# Nanobody variants against a bacterial Ig-like domain-containing protein

The target was an Ig-like domain-containing protein from bacteria.

Target sequence: MEQKRKIYVKVTVEFSPEGKMSPRFITWEDGRRFEIDRIKDCRRAASLKAGGAGIRYTCTICGSDHYLFYEENYKWFVEAKNVN

Starting nanobody, numbered sequentially along its chain: QVQLQESGGGLVQPGGSLRLSCAASGFTSSNDPMSWVRQAPGEGREWVSSIRWGGGKTEYADSVKGRFTIARDNVKNTLYLLMDSLKSDDTAVYYCARSAPEDLGEYKSWGQGTQVTVSS

Backbone model:
């Protein structure tokens, strides 16, 4: 089973007049911006790989799908591999 | 097996310009974003700019917006960074890197770097 860690990120979010929250950009700790090309799914879920729970968005970025989590503590994180 | 080699660095006065090049070999895949990342002495690596394949979408760190331009020549497999209005804070080793779209934040390949020094 692949071990991943929780990486907290800045997220640029759009809200509709009805209050729908739609994440648009992820900004990495080093300043990289990742535009979210498409949101495929949005549901309440736990991160089994990195821990934590909240609203999980399935986001397409550069042709790959990624989970983006919004925790009840109002922080955003992604799952990422340990690469060292 | 991708190999990346940077060139074009040098010593320049504040307000000057440089163009960096990154030659890529062994790789023709079109979907991996390419990035410039810099490291000043005694500091961590700082992302500078990225370009996506296909759409030409570019992103820039706030510290370089309006001064730096990233471009890619897919025929020559070469990545460019045009740097204008250089400041002393831009002094660093500049690396070209290939991103891993399947794992955000990960770089698959790095060049060896080219030194840019901005000094009055």
């Amino acid at each position: 089973m692949e071990q991943k860690r929780k990486i907290y990120v800045k997220v640029t979010v759009e809200f509709s007049p009805e209050g729908k929250m739609s994440p648009r950009f992820i900004t990495w700790e080093d300043g990289r911006r990742f535009e979210i090309d498409r949101i495929k799914d949005c549901r309440r879920a736990a991160s089994l790989k990195a821990g934590g729970a909240g609203i999980r968005y399935t986001c397409t970025i550069c042709g790959s799908d990624h989970y983006l989590f919004y925790e009840e503590n109002y922080k955003w994180f992604v799952e990422a591999k340990n690469v060292n | 097996q991708v190999q990346l080699q940077e060139s074009g660095g040098g010593l320049v006065q504040p307000g000057g310009s440089l163009r960096l090049s990154c030659a890529a070999s062994g790789f023709t895949s079109s979907n991996d974003p390419m990035s410039w990342v810099r490291q000043a002495p005694g500091e961590g690596r700082e992302w500078v700019s990225s370009i996506r394949w296909g759409g030409g979408k570019t992103e820039y760190a706030d510290s370089v917006k309006g001064r730096f331009t990233i471009a890619r020549d897919n025929v020559k497999n070469t990545l460019y960074l045009l740097m204008d209005s250089l400041k002393s804070d831009d002094t660093a080793v500049y690396y070209c890197a290939r991103s891993a779209p399947e794992d955000l934040g990960e770089y698959k390949s790095w060049g060896q770097g080219t030194q840019v020094t901005v000094s009055s």

Every structure and outcome below came from a computer prediction of the interface, and none was measured in a laboratory.

## 1. Mutant P33E

Relative to the starting design, P33E made the predicted interaction with the target stronger. Pro33, in the binder's CDR1, had rested against target Cys62, whereas the glutamate found no steady partner. The pose shifted, however: binder Trp47 and Gly105 gained backbone hydrogen bonds to target Asp30 and Trp28, respectively, and binder Leu104 reached target Val78. Binder Trp47 left target Gly31, and binder Lys57 lost its salt bridge to target Glu35. The benefit therefore seemed indirect. This mutant became the working design.

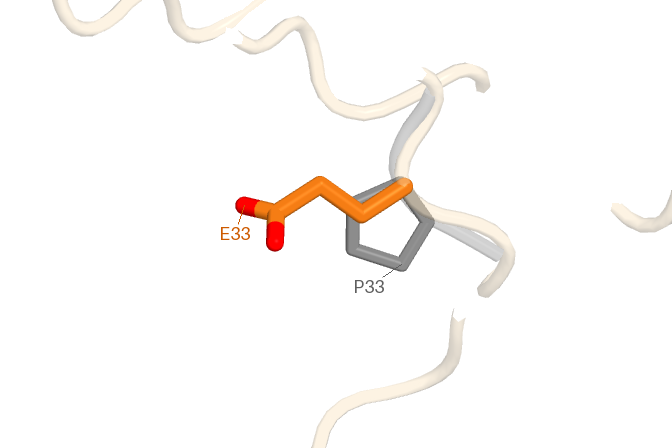
P33E, with the old binder laid onto the new pose, the old side chain in gray and the new in orange; target residues, blue in other close-ups, are too distant to appear. Dashes in these pictures mark polar contacts in a single prediction; a bond that most other predictions lack is treated as absent in the text.

## 2. Mutant G105L

Against the working design, G105L likely lost on binding. The backbone of Gly105, in the binder's CDR3, had hydrogen-bonded to target Trp28 and Arg32. With leucine there, the binder could not be placed reliably. Glycine allows a main chain to approach a surface closely, and a side chain may have obstructed that approach. The edit was dropped.

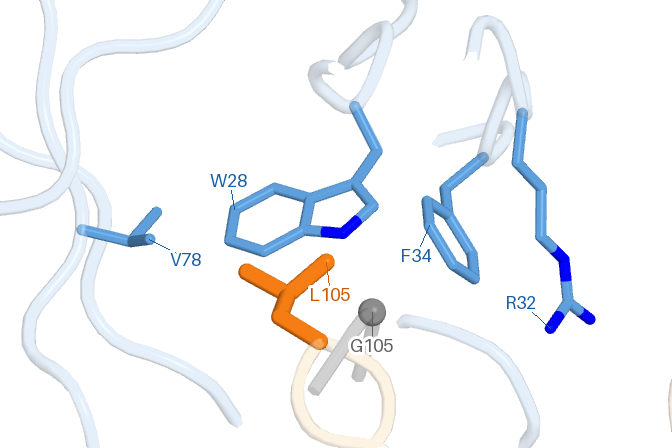
G105L with target Trp28, Arg32, Phe34 and Val78.

## 3. Mutant L104V

L104V was likely a major setback. Leu104, also in CDR3, had nestled into a largely hydrophobic patch formed by target Trp28, Phe34, Ile61, His66 and Val78. The valine mutant gave no dependable pose. Valine is hydrophobic too, but it is shorter and branches next to the backbone, so it probably lacked the reach to fill the patch. Leucine stayed.

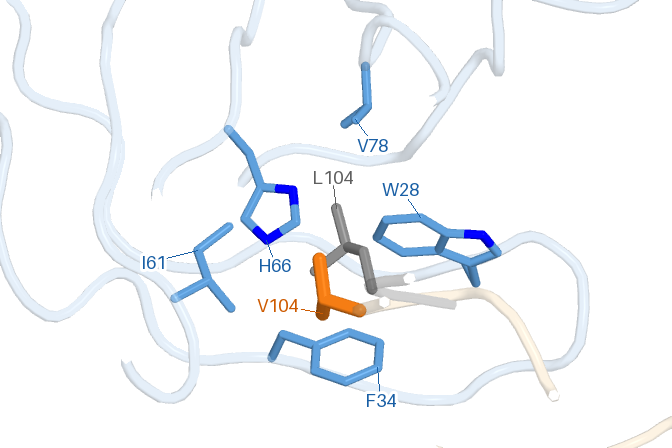
L104V among target Trp28, Phe34, Ile61, His66 and Val78.

## 4. Mutant G105R

The complex formed with the binder bearing G105R was likely far looser than with the working design. No trustworthy arrangement replaced the one in which glycine bonded to target Trp28 and Arg32. Arginine's bulk may have crowded the site, and its positive charge may have been unwelcome near target Arg32. The edit was rejected.

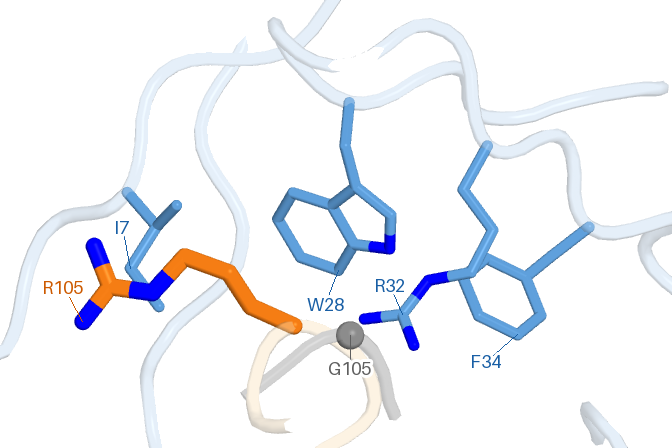
G105R beside target Ile7, Trp28, Arg32 and Phe34.

## 5. Mutant L104A

Binding was computed for L104A, which hurt it severely. The mutant's position on the target was uncertain. Alanine retains only a methyl group, so it presumably gave up most of the nonpolar surface that leucine had buried against target Trp28, Phe34 and their neighbours. The working design was unchanged.

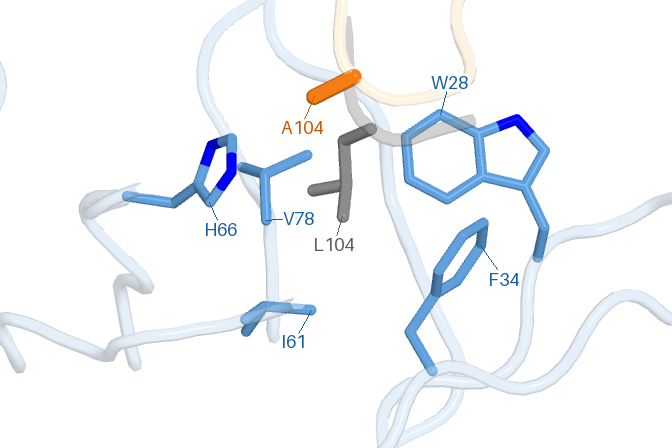
L104A, laid onto the earlier design's pose, with target Trp28, Phe34, Ile61, His66 and Val78.

## 6. Mutant L104I

Relative to the working design, L104I weakened the predicted interaction. Leucine's seat in the target's hydrophobic patch gave way to a pose too uncertain to interpret. The penalty was milder than with valine or alanine, suggesting that side-chain volume counted. Because isoleucine and leucine are isomers, the remaining loss pointed to shape. Leucine was retained.

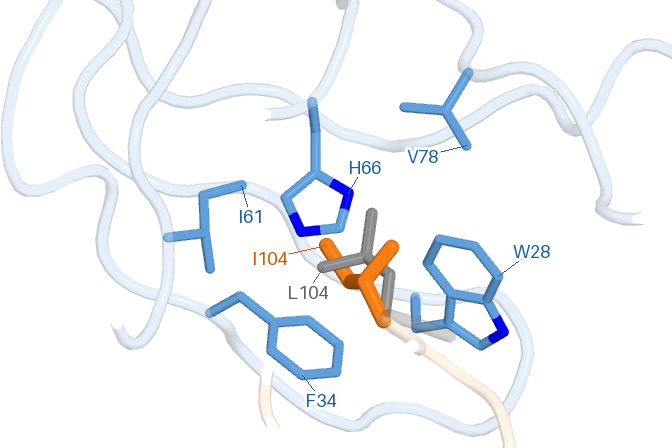
L104I with target Trp28, Phe34, Ile61, His66 and Val78.

## 7. Mutant L104E

Against the working design, L104E likely lost heavily on binding. No convincing complex emerged. A carboxylate is costly to strip of water, and the mostly nonpolar target residues that had surrounded leucine probably offered little in compensation. The edit was set aside.

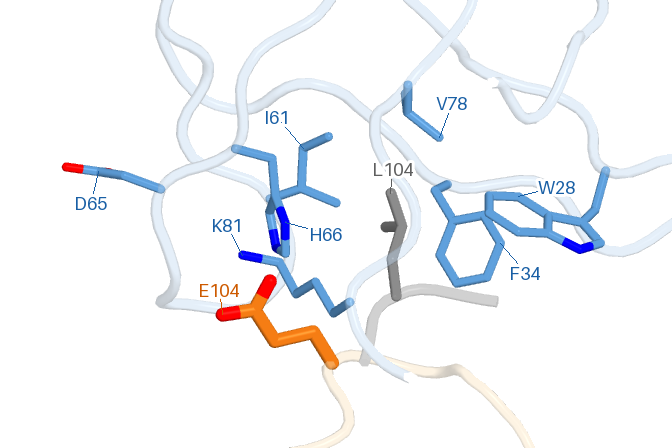
L104E, superimposed on the earlier design's pose, with target residues including Trp28, Phe34, Ile61, Asp65 and His66.

## 8. Mutant G105I

G105I was likely a large setback. The binder no longer had a well-defined placement, and it fared worse than with leucine at this position. Isoleucine's branch sits right beside the main chain, where it may have been especially disruptive to the backbone bonds with target Trp28 and Arg32. Glycine stayed.

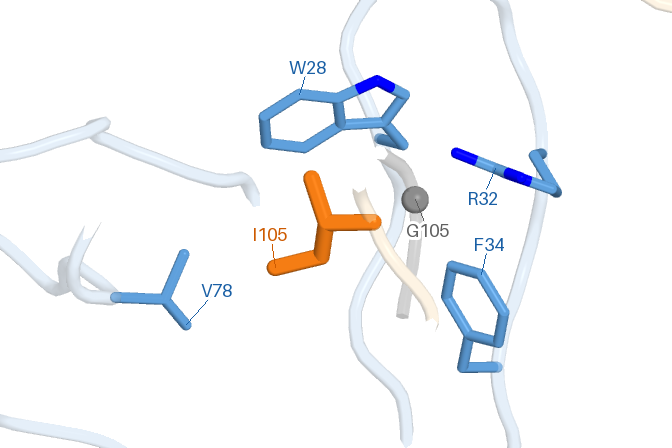
G105I near target Trp28, Arg32, Phe34 and Val78.

## 9. Mutant G105P

With G105P in the binder, the complex was likely much looser than with the working design. Its geometry could not be predicted with confidence. Proline restricts the backbone and has no amide hydrogen to donate, and either property could have undone glycine's hydrogen bonding to the target. The edit was discarded.

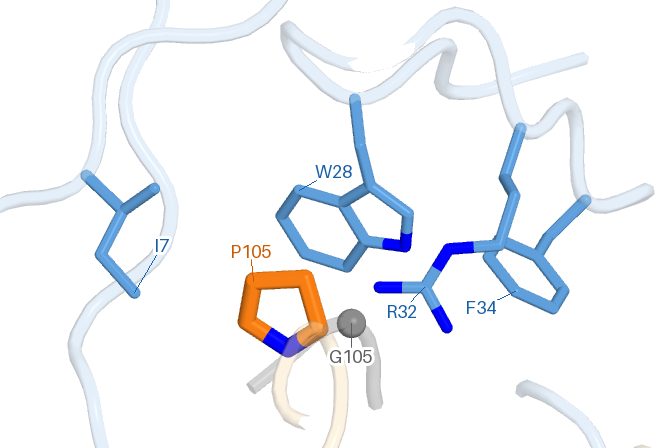
G105P with target Ile7, Trp28, Arg32 and Phe34.

## 10. Mutant Y107L

When binding was modelled for Y107L, the edit hurt it badly. Tyr107, in the binder's CDR3, had both lain against target Arg32 and hydrogen-bonded to it. The mutant yielded no reliable pose. An aromatic ring is a good partner for arginine's flat, charged end, and leucine, with neither ring nor hydroxyl, probably could not stand in. Tyrosine was kept.

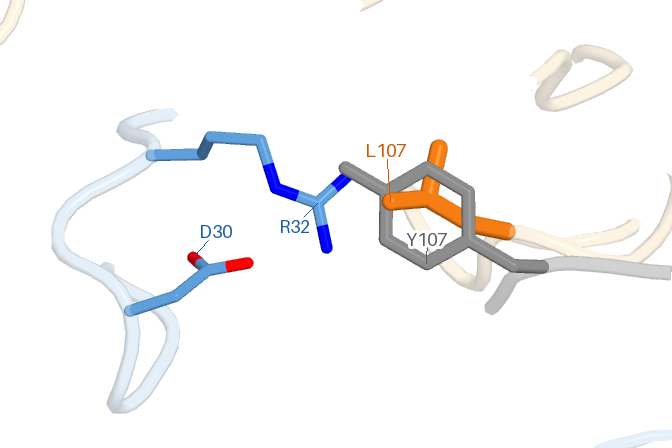
Y107L beside target Asp30 and Arg32.

## 11. Mutant L104K

Relative to the working design, L104K made the predicted interaction far weaker. Where leucine had fitted against the target's hydrophobic patch, lysine left the binding mode unresolved. Together with the glutamate result, this suggested that the patch tolerated neither sign of charge, even on a long, flexible side chain. The edit was dropped.

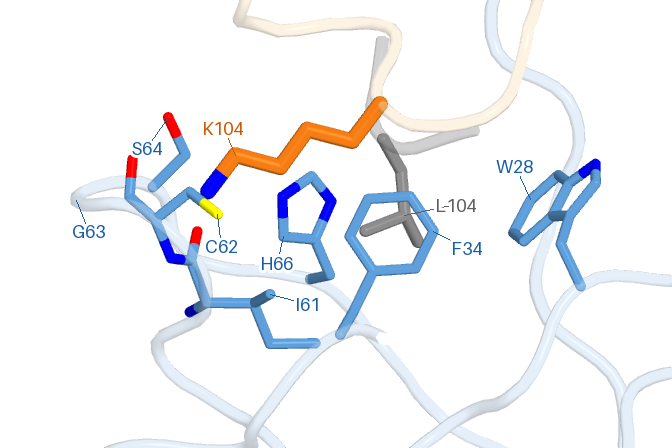
L104K, laid onto the earlier design's pose, with target residues including Trp28, Phe34, Ile61, Cys62 and His66.

## 12. Mutant Y107W

Y107W likely lost on binding against the working design. Tryptophan cost less than leucine had, consistent with some value in an aromatic face beside target Arg32, but its pose was also doubtful. The larger ring or the missing hydroxyl might have explained the shortfall. Tyrosine again remained.

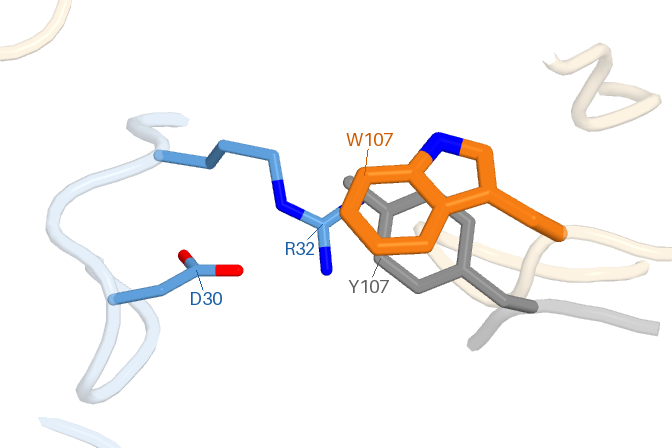
Y107W beside target Asp30 and Arg32.

## 13. Mutant E106N

E106N was likely an improvement. Glu106, in the binder's CDR3, had pressed against target Ile7 and Ala80 and hydrogen-bonded to the backbone of target Lys81 and Asn82. The shorter, neutral asparagine only grazed target Ile7, Trp28 and Ala80.

The gains appeared around target Arg32, which acquired salt bridges with binder Glu33 and Glu59 and a hydrogen bond with binder Ser50, while giving up its hydrogen bonds to binder Gly105 and Tyr107. Binder Leu104 also lost touch with target Val78. Releasing the glutamate's hold may have let the interface settle so that the arginine met complementary charges. The edit joined P33E in the working design.

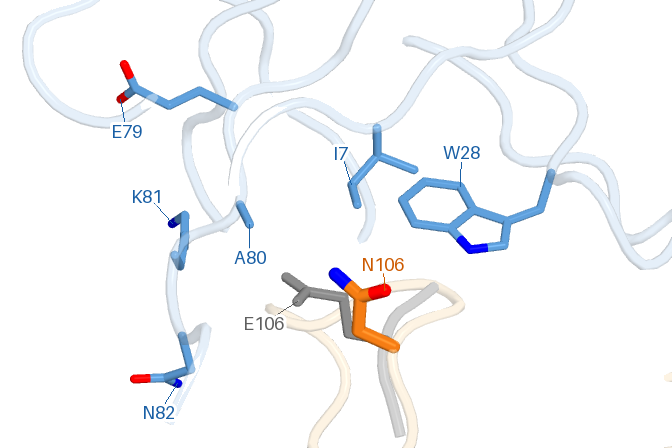
E106N with target Ile7, Trp28, Glu79, Ala80, Lys81 and Asn82.

## 14. Mutant D103L

The complex with the binder bearing D103L was likely tighter than with the working design. Asp103, in CDR3, had hydrogen-bonded to target Asn82, whereas leucine leaned on target Lys81 and Val83 in the same loop. Valine and the hydrocarbon stem of lysine both offer nonpolar surface, and covering it was plausibly worth more than a hydrogen bond that competed with water. The edit was carried forward.

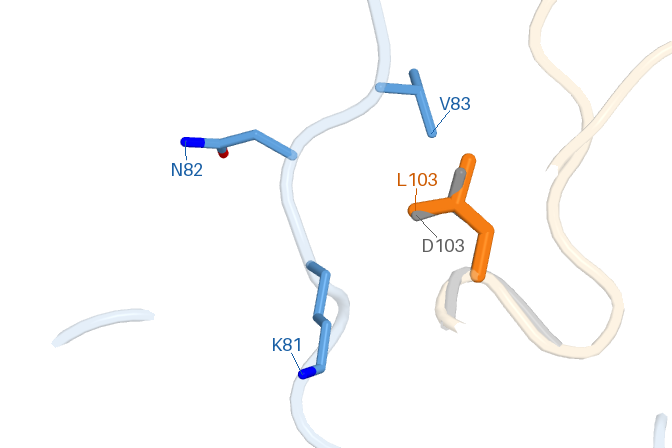
D103L alongside target Lys81, Asn82 and Val83.

## 15. Mutant S50Q

Binding was computed for S50Q, which hurt it. Ser50, in the binder's CDR2, had hydrogen-bonded to target Arg32, and glutamine did the same. However, binder Glu33 lost its salt bridge to that arginine, and binder Leu103 came away from target Lys81. The longer side chain apparently preserved its own bond at the expense of others. Serine was retained.

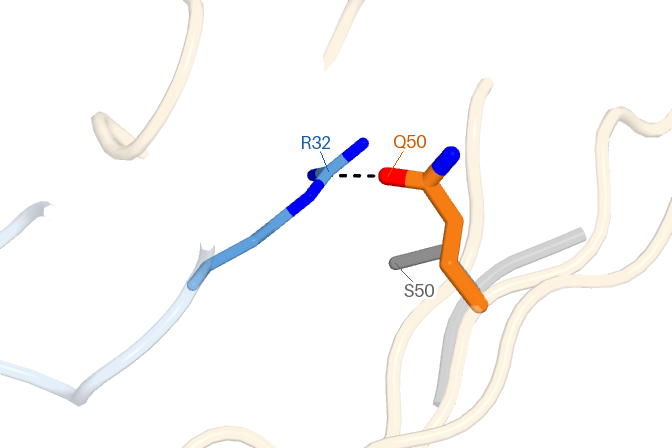
S50Q with target Arg32.

## 16. Mutant K108R

Relative to the working design, K108R strengthened the predicted interaction. Lys108, in CDR3, had merely brushed target Asn84. Arginine lay against target Val83 and hydrogen-bonded to its backbone. Since the charge was unchanged, the benefit probably came from the guanidinium group's longer reach, broad face and extra hydrogen-bond donors. The edit entered the working design.

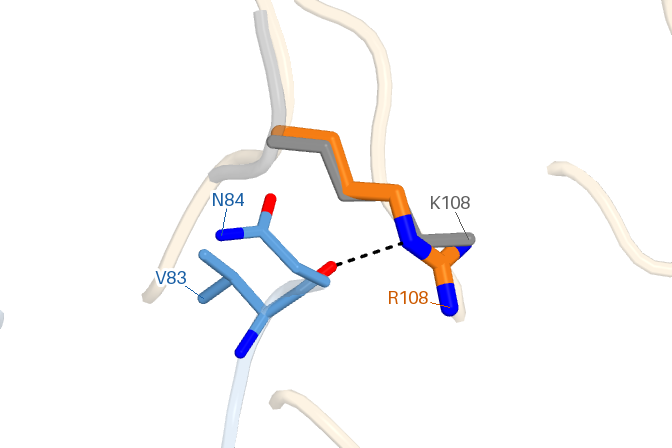
K108R near target Val83 and Asn84.

## 17. Mutant L104I

Against the updated working design, L104I likely lost on binding once more. This time the pose could be interpreted. Binder Leu104 had touched target Trp28, Phe34, Ile61, Cys62 and His66, and isoleucine kept all of these except Cys62. Moving the branch toward the backbone seemed to leave part of the patch uncovered. Leucine stayed.

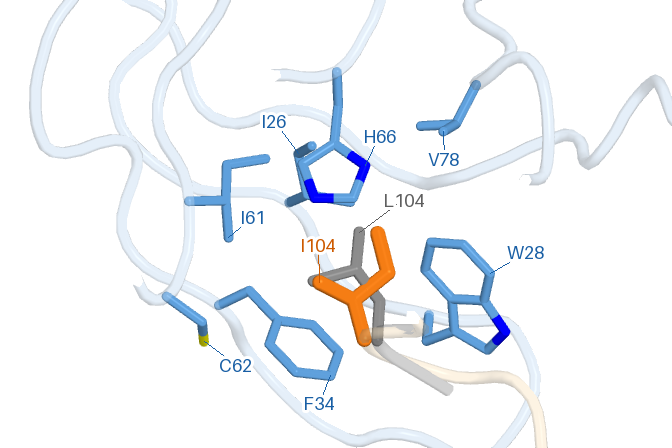
L104I among target Ile26, Trp28, Phe34, Ile61, Cys62, His66 and Val78.

## 18. Mutant G105D

G105D was likely a severe setback. In the working design, binder Gly105 still bonded through its backbone to target Trp28, but with aspartate no credible pose was found. Acidic, basic and nonpolar replacements had now all fared poorly, which implicated space or backbone geometry more than charge. The edit was rejected.

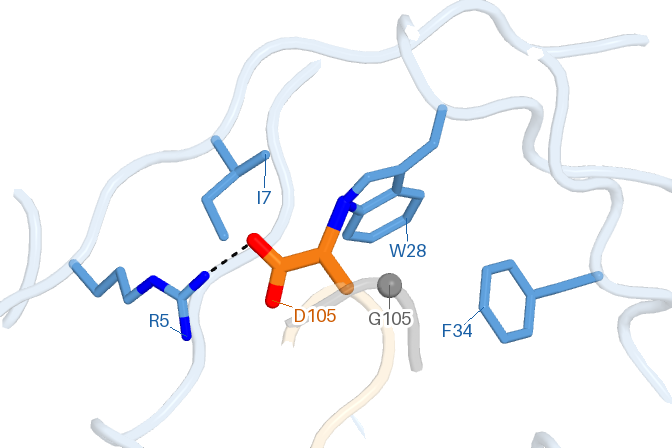
G105D with target Arg5, Ile7, Trp28 and Phe34.

## 19. Mutant G105F

The complex formed with the G105F binder was likely far looser than with the working design. The mutant could not be positioned with any certainty. Although target Trp28 and Phe34 offered aromatic neighbours, there was probably no room for a ring where glycine's backbone had bonded to Trp28. Glycine was kept.

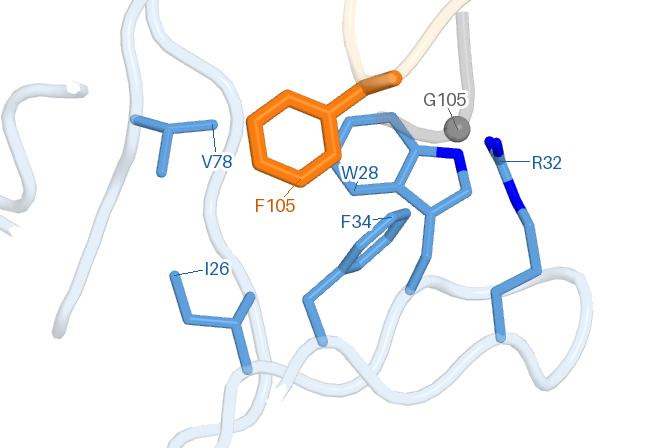
G105F near target Ile26, Trp28, Arg32, Phe34 and Val78.

## The final design and what the target favored

The best design combined P33E, D103L, E106N and K108R. It was predicted to bind far better than the starting nanobody, and its interface was modelled with confidence.

Final sequence: QVQLQESGGGLVQPGGSLRLSCAASGFTSSNDEMSWVRQAPGEGREWVSSIRWGGGKTEYADSVKGRFTIARDNVKNTLYLLMDSLKSDDTAVYYCARSAPELLGNYRSWGQGTQVTVSS

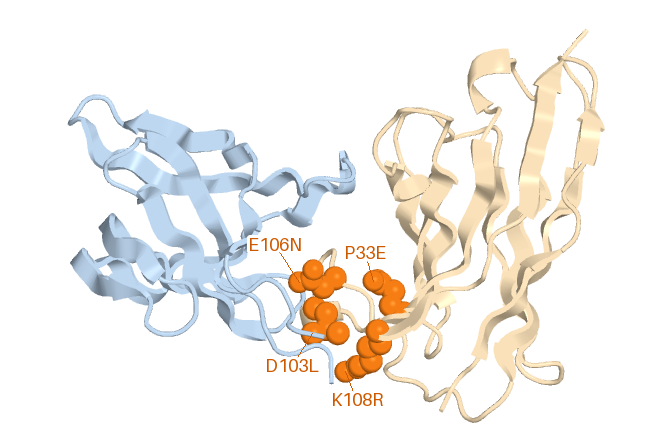
The whole final complex, with the target in pale blue, the binder in pale orange and the side chains that differ from the start as orange spheres.

Above all, the predictions favored leucine at binder position 104, seated against target Trp28, Phe34, Ile61, Cys62 and His66, followed by glycine at 105, its backbone bonded to target Trp28. Around target Arg32 they favored acidic side chains at binder positions 33 and 59 with a small serine at 50, an arrangement that appeared once asparagine replaced binder Glu106. The binder's framework residue Trp47 also lay against target Asp30 and Arg32, although neither it nor Glu59 was varied. Near target Val83, the preferred binder residues were a nonpolar leucine at 103 and, at 108, an arginine able to reach the target backbone.

The binder changes to avoid, according to the predictions, were smaller, charged or β-branched residues at 104, every tested replacement of Gly105, and the longer glutamine at 50. Tyrosine was also preferred to leucine or tryptophan at 107, although that comparison preceded the rearrangement around target Arg32.